# Substitutions in a minibinder against PTS fructose transporter subunit IIA

The target is PTS fructose transporter subunit IIA from Coriobacteriia.

Target sequence: MAGFIGVENVMLGRHAASRDEVLRDLADKACELGVTSNSDAVYRSFLQREDMGPTGMMEGFAIPHAKSSAITAATIIVYKNGSKLDWPSFDEQPVDICVALLVPDGEAGTTHIKLLSKTAVLLMDDDFKSLLRDADDAEAIVRAINERLEEV

Starting binder sequence: EKKIYGTLDIIKKVNGEWIVKTFELDKEEEKLMKHLVYIFKMLGMSDEPGDFYVLLKSFEGEINILNFESKEDVDIFEDLVEKVLKLYNKKNQ

All structures and binding outcomes here come from computational prediction, and none has been measured.

## 1. K31→I + I76→L

The starting binder is our first reference. Its K31, in helix 1, touches target F90, and its I76, in helix 2, rests against target I113 and K114. Set against the reference, this design is predicted to bind about the same.

I31 has no lasting contact with the target, while L76 keeps the partners isoleucine had. The contact at position 31 therefore seems to count for little. Neither substitution is kept.

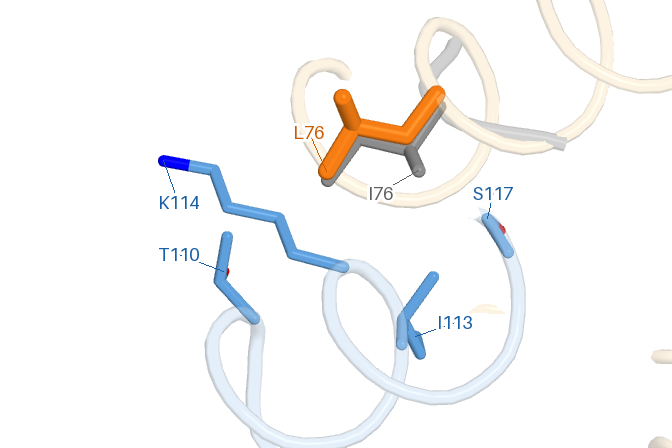
I76→L beside target T110, I113, K114 and S117, with the old side chain in gray, the new one in orange and target residues in blue. Each close-up shows one of several predicted models, with close polar atoms joined by dashes; a bond that most other predictions lack is treated as absent in the text.

## 2. I76→W

Binder I76, next to target I113 and K114, now becomes a bulky aromatic. After this substitution, the binder is expected to roughly match the reference in affinity.

W76 leaves target I113 and lies against K114 and K118, while binder L80 picks up target V121. The gains may simply offset the loss. The reference stands.

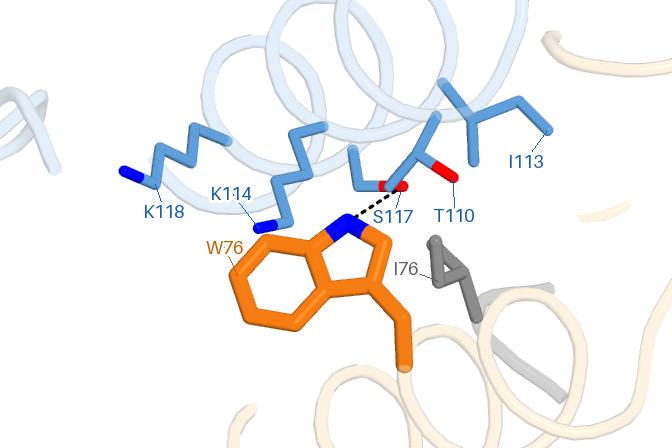
I76→W with target I113, K114, S117 and K118.

## 3. E72→L + L87→F

In helix 2, binder E72 only grazes target T110, and binder L87 just brushes target V121. What the pair does, basically, is leave predicted binding as it was.

L72 settles against target T110 and F87 against target M124. Binder H35 also reaches target P54, and binder K91 forms a salt bridge with target E59. Added contacts evidently need not improve a design, and both substitutions are dropped.

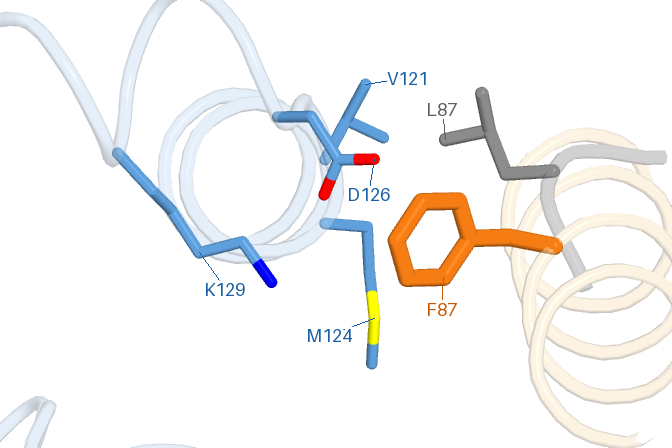
L87→F with target V121, M124, D126 and K129.

## 4. Y38→K

Binder Y38, in helix 1, leans on P54 in a target loop. Compared with the reference, the lysine design is predicted to bind far more tightly.

K38 makes a backbone hydrogen bond with target R49. Binder I39 gives up target M57 and gains a backbone hydrogen bond with target H65. Binder H35 takes over the contact with target P54, and binder K91 pairs with target E59. Removing the ring plausibly lets the end of helix 1 seat better, which may matter more than the added charge. This design becomes the reference.

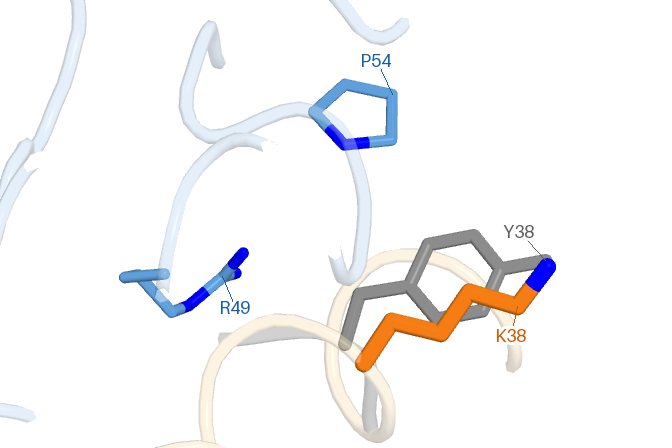
Y38→K with target R49 and P54.

## 5. H35→L + L43→I

Binder H35, in helix 1, touches target P54 and F90 and hydrogen-bonds to the backbone of G56. Binder L43, in the following loop, meets target I113 and L116 and has a backbone hydrogen bond with K67. With both replaced, the binder shows a loss in computed affinity.

The binder shifts on the target, bringing L35 to target M58 and M124, and I43 to target H65, H112 and L116. Binder K31 and L32 leave target F90, and binder I39 loses its bond to target H65. Leucine cannot supply histidine's side-chain hydrogen bond, a possible cause, though either substitution could be responsible. Neither is kept.

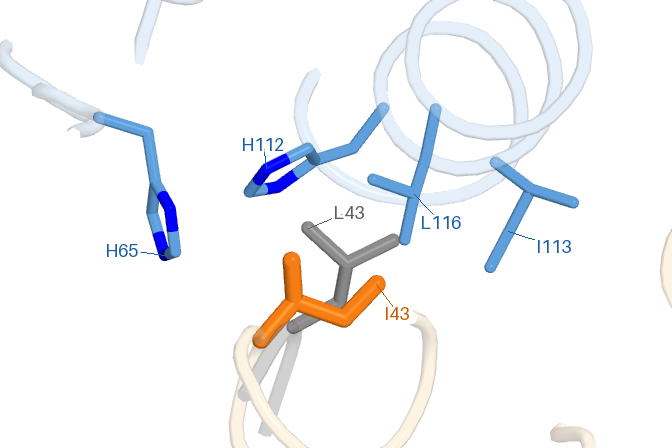
L43→I, with the old binder overlaid on the new pose, near target H65, H112, I113 and L116.

## 6. M42→E

Binder loop residue M42 lies against target R49, M52 and H65. The effect of glutamate here is to reduce predicted binding.

E42 still touches target R49 and M52, but forms no salt bridge with the arginine. Target H65 loses both this side chain and its backbone hydrogen bond with binder I39. The likely cost is a disturbed loop with no charge pairing to compensate. Methionine stays.

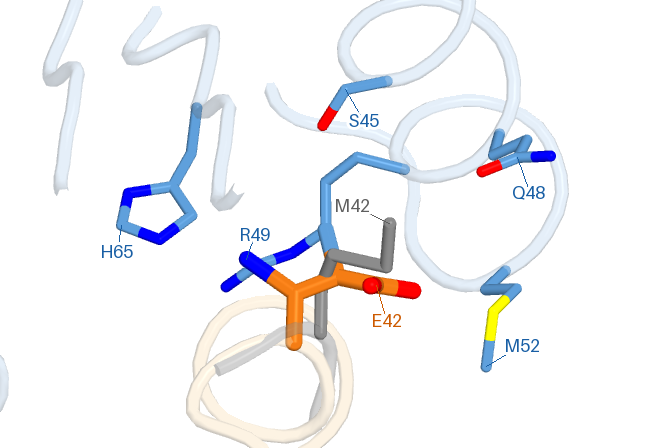
M42→E with target Q48, R49, M52 and H65.

## 7. H35→K + V54→A

Binder H35 engages target P54, G56 and F90, whereas binder V54, in strand 3, has no consistent target contact. Relative to the reference, this design is predicted to bind more weakly.

The binder moves again. K35 touches target M124 and forms a salt bridge with D126, close to the like charge of K129, while A54 stays out of the interface. Binder K31 and L32 lose target F90, and binder I39 loses its bond to target H65. Both designs lacking H35 shift, suggesting that it positions helix 1, although neither tests it alone. The reference is unchanged.

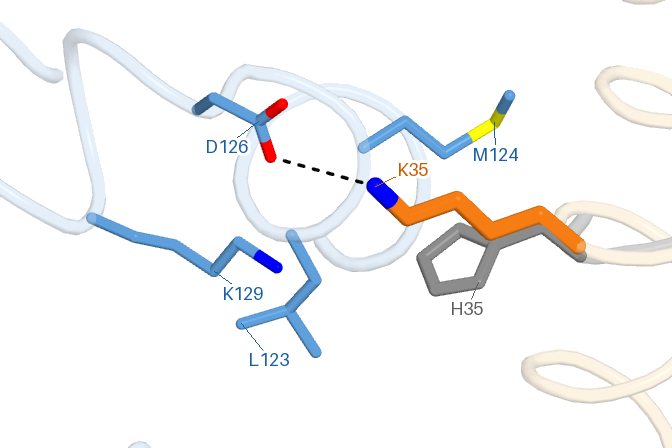
H35→K, with the old binder overlaid on the new pose, near target M124, D126 and K129.

## 8. Y88→W

Binder Y88, in helix 2, contacts target M124. After the change to tryptophan, the binder is expected to gain affinity over the reference.

W88 keeps target M124 and also reaches M58 and F90. The larger ring appears to span a hydrophobic patch between the target's helix and loops that tyrosine only partly covers. This design becomes the reference.

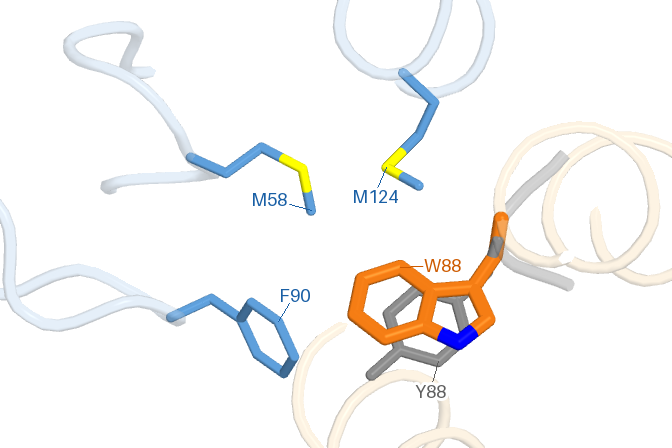
Y88→W with target M58, F90 and M124.

## 9. F40→H + I76→K

Binder F40, in helix 1, covers target I113, L116 and S117, and binder I76 adjoins target I113 and K114. Together, the substitutions lower predicted affinity.

H40 keeps target L116 and hydrogen-bonds to S117 but leaves I113, while K76 retains isoleucine's partners. Binder I39 and K41 gain backbone hydrogen bonds with target R49, but binder M42 loses target R49 and A66, and binder L43 loses its bond to target K67. Polar groups probably suit the greasy surface around target I113 poorly, though the two effects cannot be separated. Both substitutions are discarded.

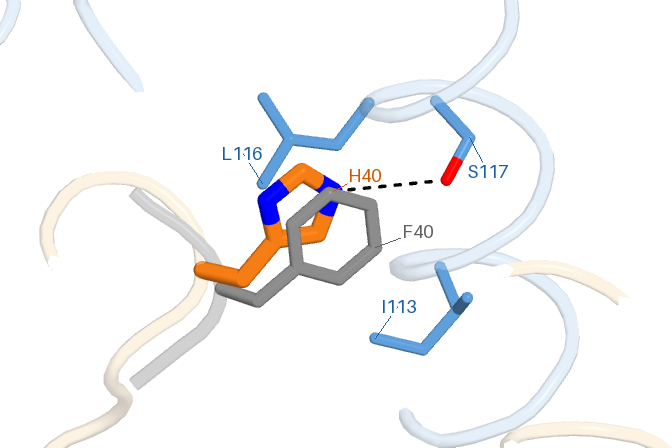
F40→H with target I113, L116 and S117.

## 10. L87→N

In the current reference, binder L87 in helix 2 sits against target M124. The asparagine design is predicted to bind far more weakly.

N87 hydrogen-bonds to the backbone of target M124, but the nonpolar contact is gone, and binder W88 loses that methionine too. A hydrogen bond seems a poor exchange for this hydrophobic cluster, which would also explain why phenylalanine is tolerated in design 3. Leucine stays.

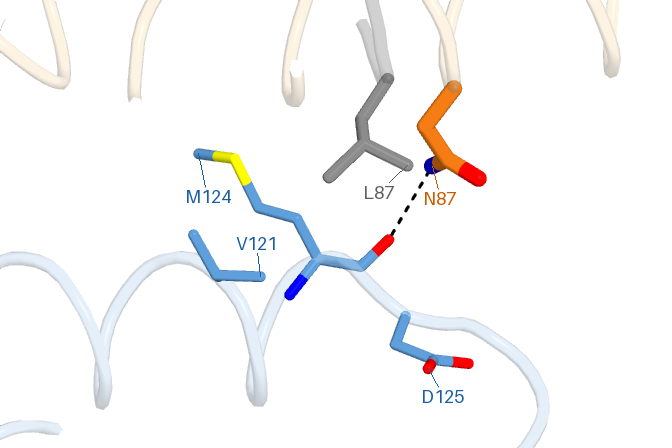
L87→N with target V121, M124 and D125.

## 11. I39→L + L80→M

Binder I39, in helix 1, touches target L116 and has a backbone hydrogen bond with H65. Binder L80, in helix 2, meets target S117. With these substitutions, the binder shows a gain in modelled affinity.

L39 keeps the hydrogen bond and fits against target T55 and H65. M80 spans target S117 and V121, and binder V84 also reaches V121, while binder E72 leaves target T110. Reshaped nonpolar side chains may fill the interface better, but neither substitution can be credited alone. Both enter the reference.

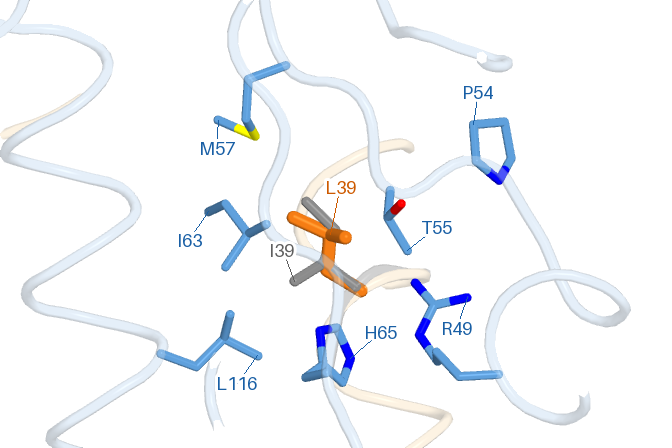
I39→L with target R49, T55, H65 and L116.

## 12. M42→D

Binder M42 now touches target R49 and M52. Aspartate here essentially leaves predicted binding where it is.

D42 keeps both neighbors and forms a salt bridge with target R49, while binder L39 loses its backbone bond to target H65. The salt bridge, which glutamate lacks in design 6, may offset that loss, although the reference has also changed since then. The substitution is not adopted.

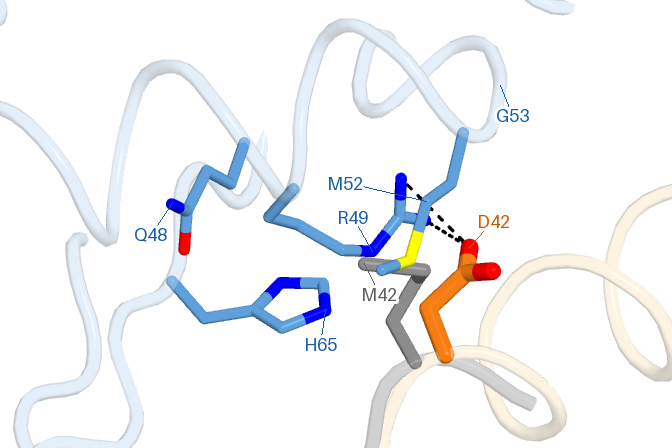
M42→D with target Q48, R49, M52 and H65.

## 13. L43→P + K91→R

Binder loop residue L43 contacts target H112, I113 and L116. Binder K91, in helix 2, forms salt bridges with target E59 and D126, near the positive K129. Against the reference, this design is predicted to bind more tightly.

P43 lies on a different patch, target Q48 and M52, while R91 keeps lysine's partners. Binder K41 gains a backbone hydrogen bond with target R49, binder M42 reaches target H112, and binder E72 regains target T110. Proline may hold the loop in a favorable shape, though arginine could also contribute. This design becomes the reference.

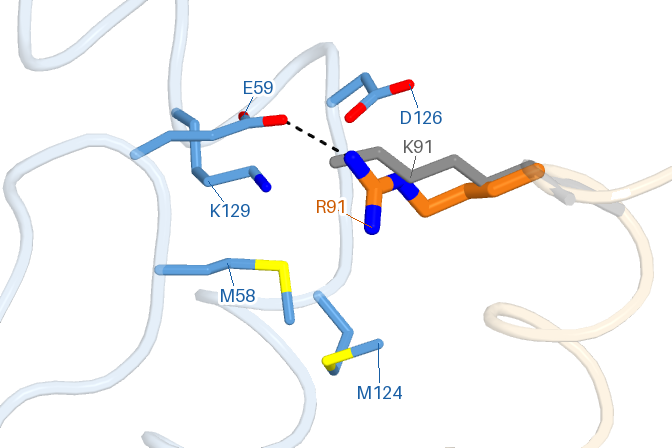
K91→R with target E59, D126 and K129.

## 14. L39→A

Binder L39 nestles among target T55, H65 and L116, with backbone hydrogen bonds to R49 and H65. After it is trimmed to alanine, the binder is expected to lose affinity.

A39 keeps the backbone bonds but loses the side-chain contacts. Binder K41 and M42 also part from target R49, and M42 from target H65, although binder L36 gains target M57. Leucine's bulk probably both fills space and supports the adjacent loop, and it stays.

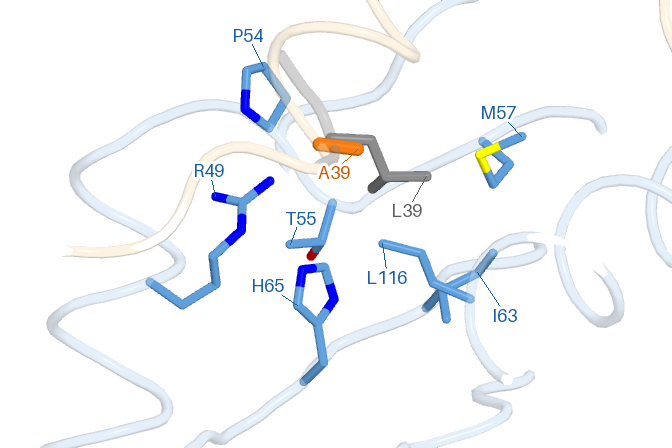
L39→A with target R49, T55, M57, H65 and L116.

## 15. M42→W + I76→L

Binder M42 sits against target R49, H65 and H112, and binder I76 against target I113 and K114. In effect, the pair leaves computed binding unchanged.

W42 leaves target R49, spreads over H65, A66, K67 and H112, and hydrogen-bonds to H112. L76 keeps the same neighbors, and binder M80 adds target A120. The contacts do not explain why this broader coverage brings no gain. The reference stands.

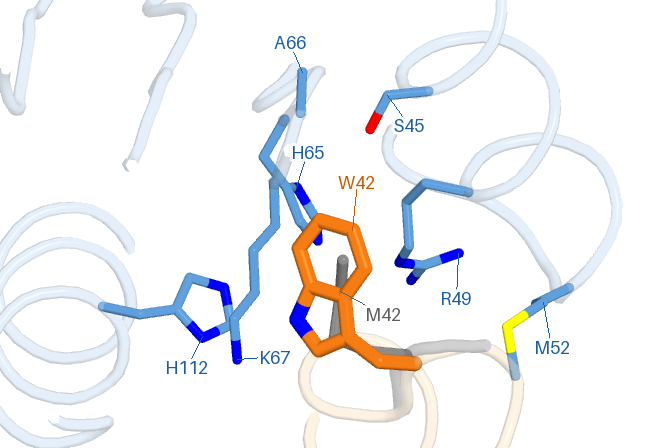
M42→W with target R49, H65, A66, K67 and H112.

## 16. E72→P

Binder E72, early in helix 2, touches target T110. The proline design and the reference are predicted to bind about equally well.

P72 makes no persistent target contact, so the lost interaction appears minor. Proline is also often tolerated in the first turn of a helix. The substitution is not kept.

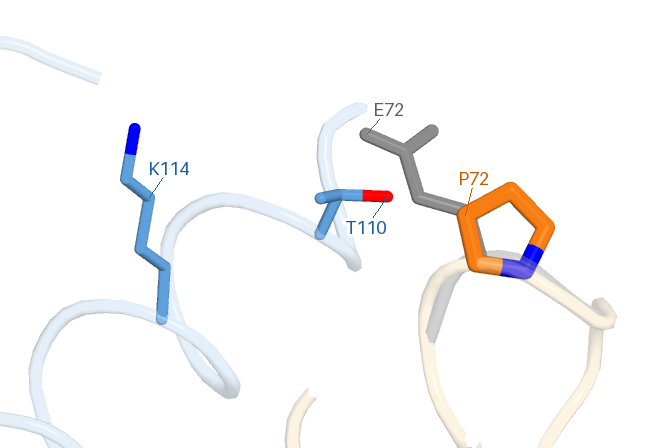
E72→P with target T110 and K114.

## 17. K83→N

Binder K83, in helix 2, rests on target V121. With asparagine here, expected affinity is about level with the reference.

N83 still reaches target V121, suggesting that this contact needs neither lysine's length nor its charge. The reference retains K83.

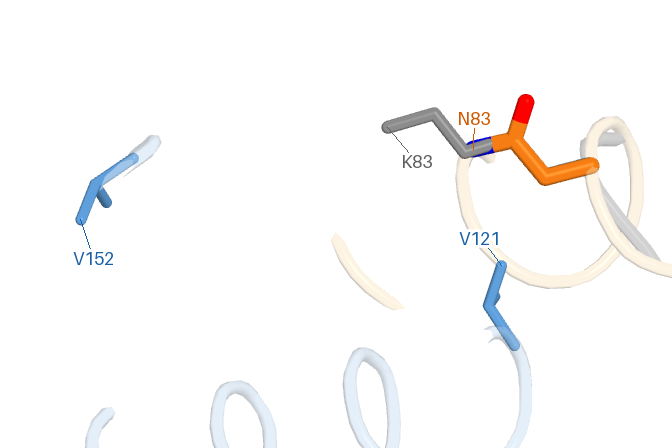
K83→N with target V121 and V152.

## 18. K31→E + R91→K

Binder K31 touches target F90, and binder R91 pairs with target E59 and D126. What these substitutions do is leave predicted binding much as it was.

E31 only skims target F90, K91 keeps the salt bridges, and binder W88 loses target M58. Position 31 again looks permissive, and either positive residue seems to serve at 91. That points toward P43 as the source of the gain in design 13, without isolating it. Neither substitution is kept.

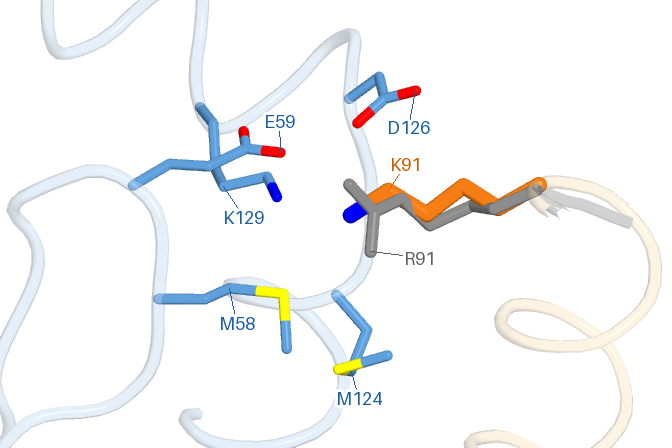
R91→K with target M58, E59, D126 and K129.

## What the predictions favor

The best overall is design 13, which carries Y38→K + I39→L + L43→P + L80→M + Y88→W + K91→R. It is predicted to bind far more tightly than the starting binder, and its interface is modelled with confidence.

Final binder sequence: EKKIYGTLDIIKKVNGEWIVKTFELDKEEEKLMKHLVKLFKMPGMSDEPGDFYVLLKSFEGEINILNFESKEDVDIFEDMVEKVLKLWNKRNQ

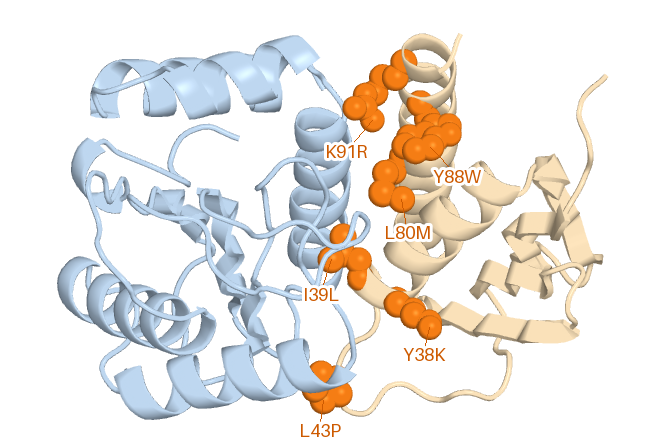
The whole final complex, with the target in pale blue, the binder in pale orange and side chains that differ from the start as orange spheres.

At the end of helix 1, the predictions favor backbone hydrogen bonds with target R49 and H65. Lysine suits binder position 38 far better than tyrosine, and position 39 needs a substantial nonpolar side chain such as leucine. Paired substitutions suggest keeping binder H35 against target P54, G56 and F90, binder F40 against target I113 and L116, and proline at 43 in the binder's loop.

Along helix 2, they favor hydrophobic coverage of target V121, M124, M58 and F90, with tryptophan at binder position 88, a nonpolar residue at 87 and possibly methionine at 80. A positive side chain at 91 complements target E59 and D126. Binder positions 31, 72 and 83 tolerate the changes tried, and 76 accepts several hydrophobic shapes.

The predictions argue most strongly against a small polar residue such as asparagine at binder position 87, and also against alanine at 39 and glutamate at 42. Replacing H35, or making 40 and 76 polar together, looks unfavorable too. A new hydrogen bond or salt bridge should be weighed against the nonpolar contacts and backbone bonds it displaces.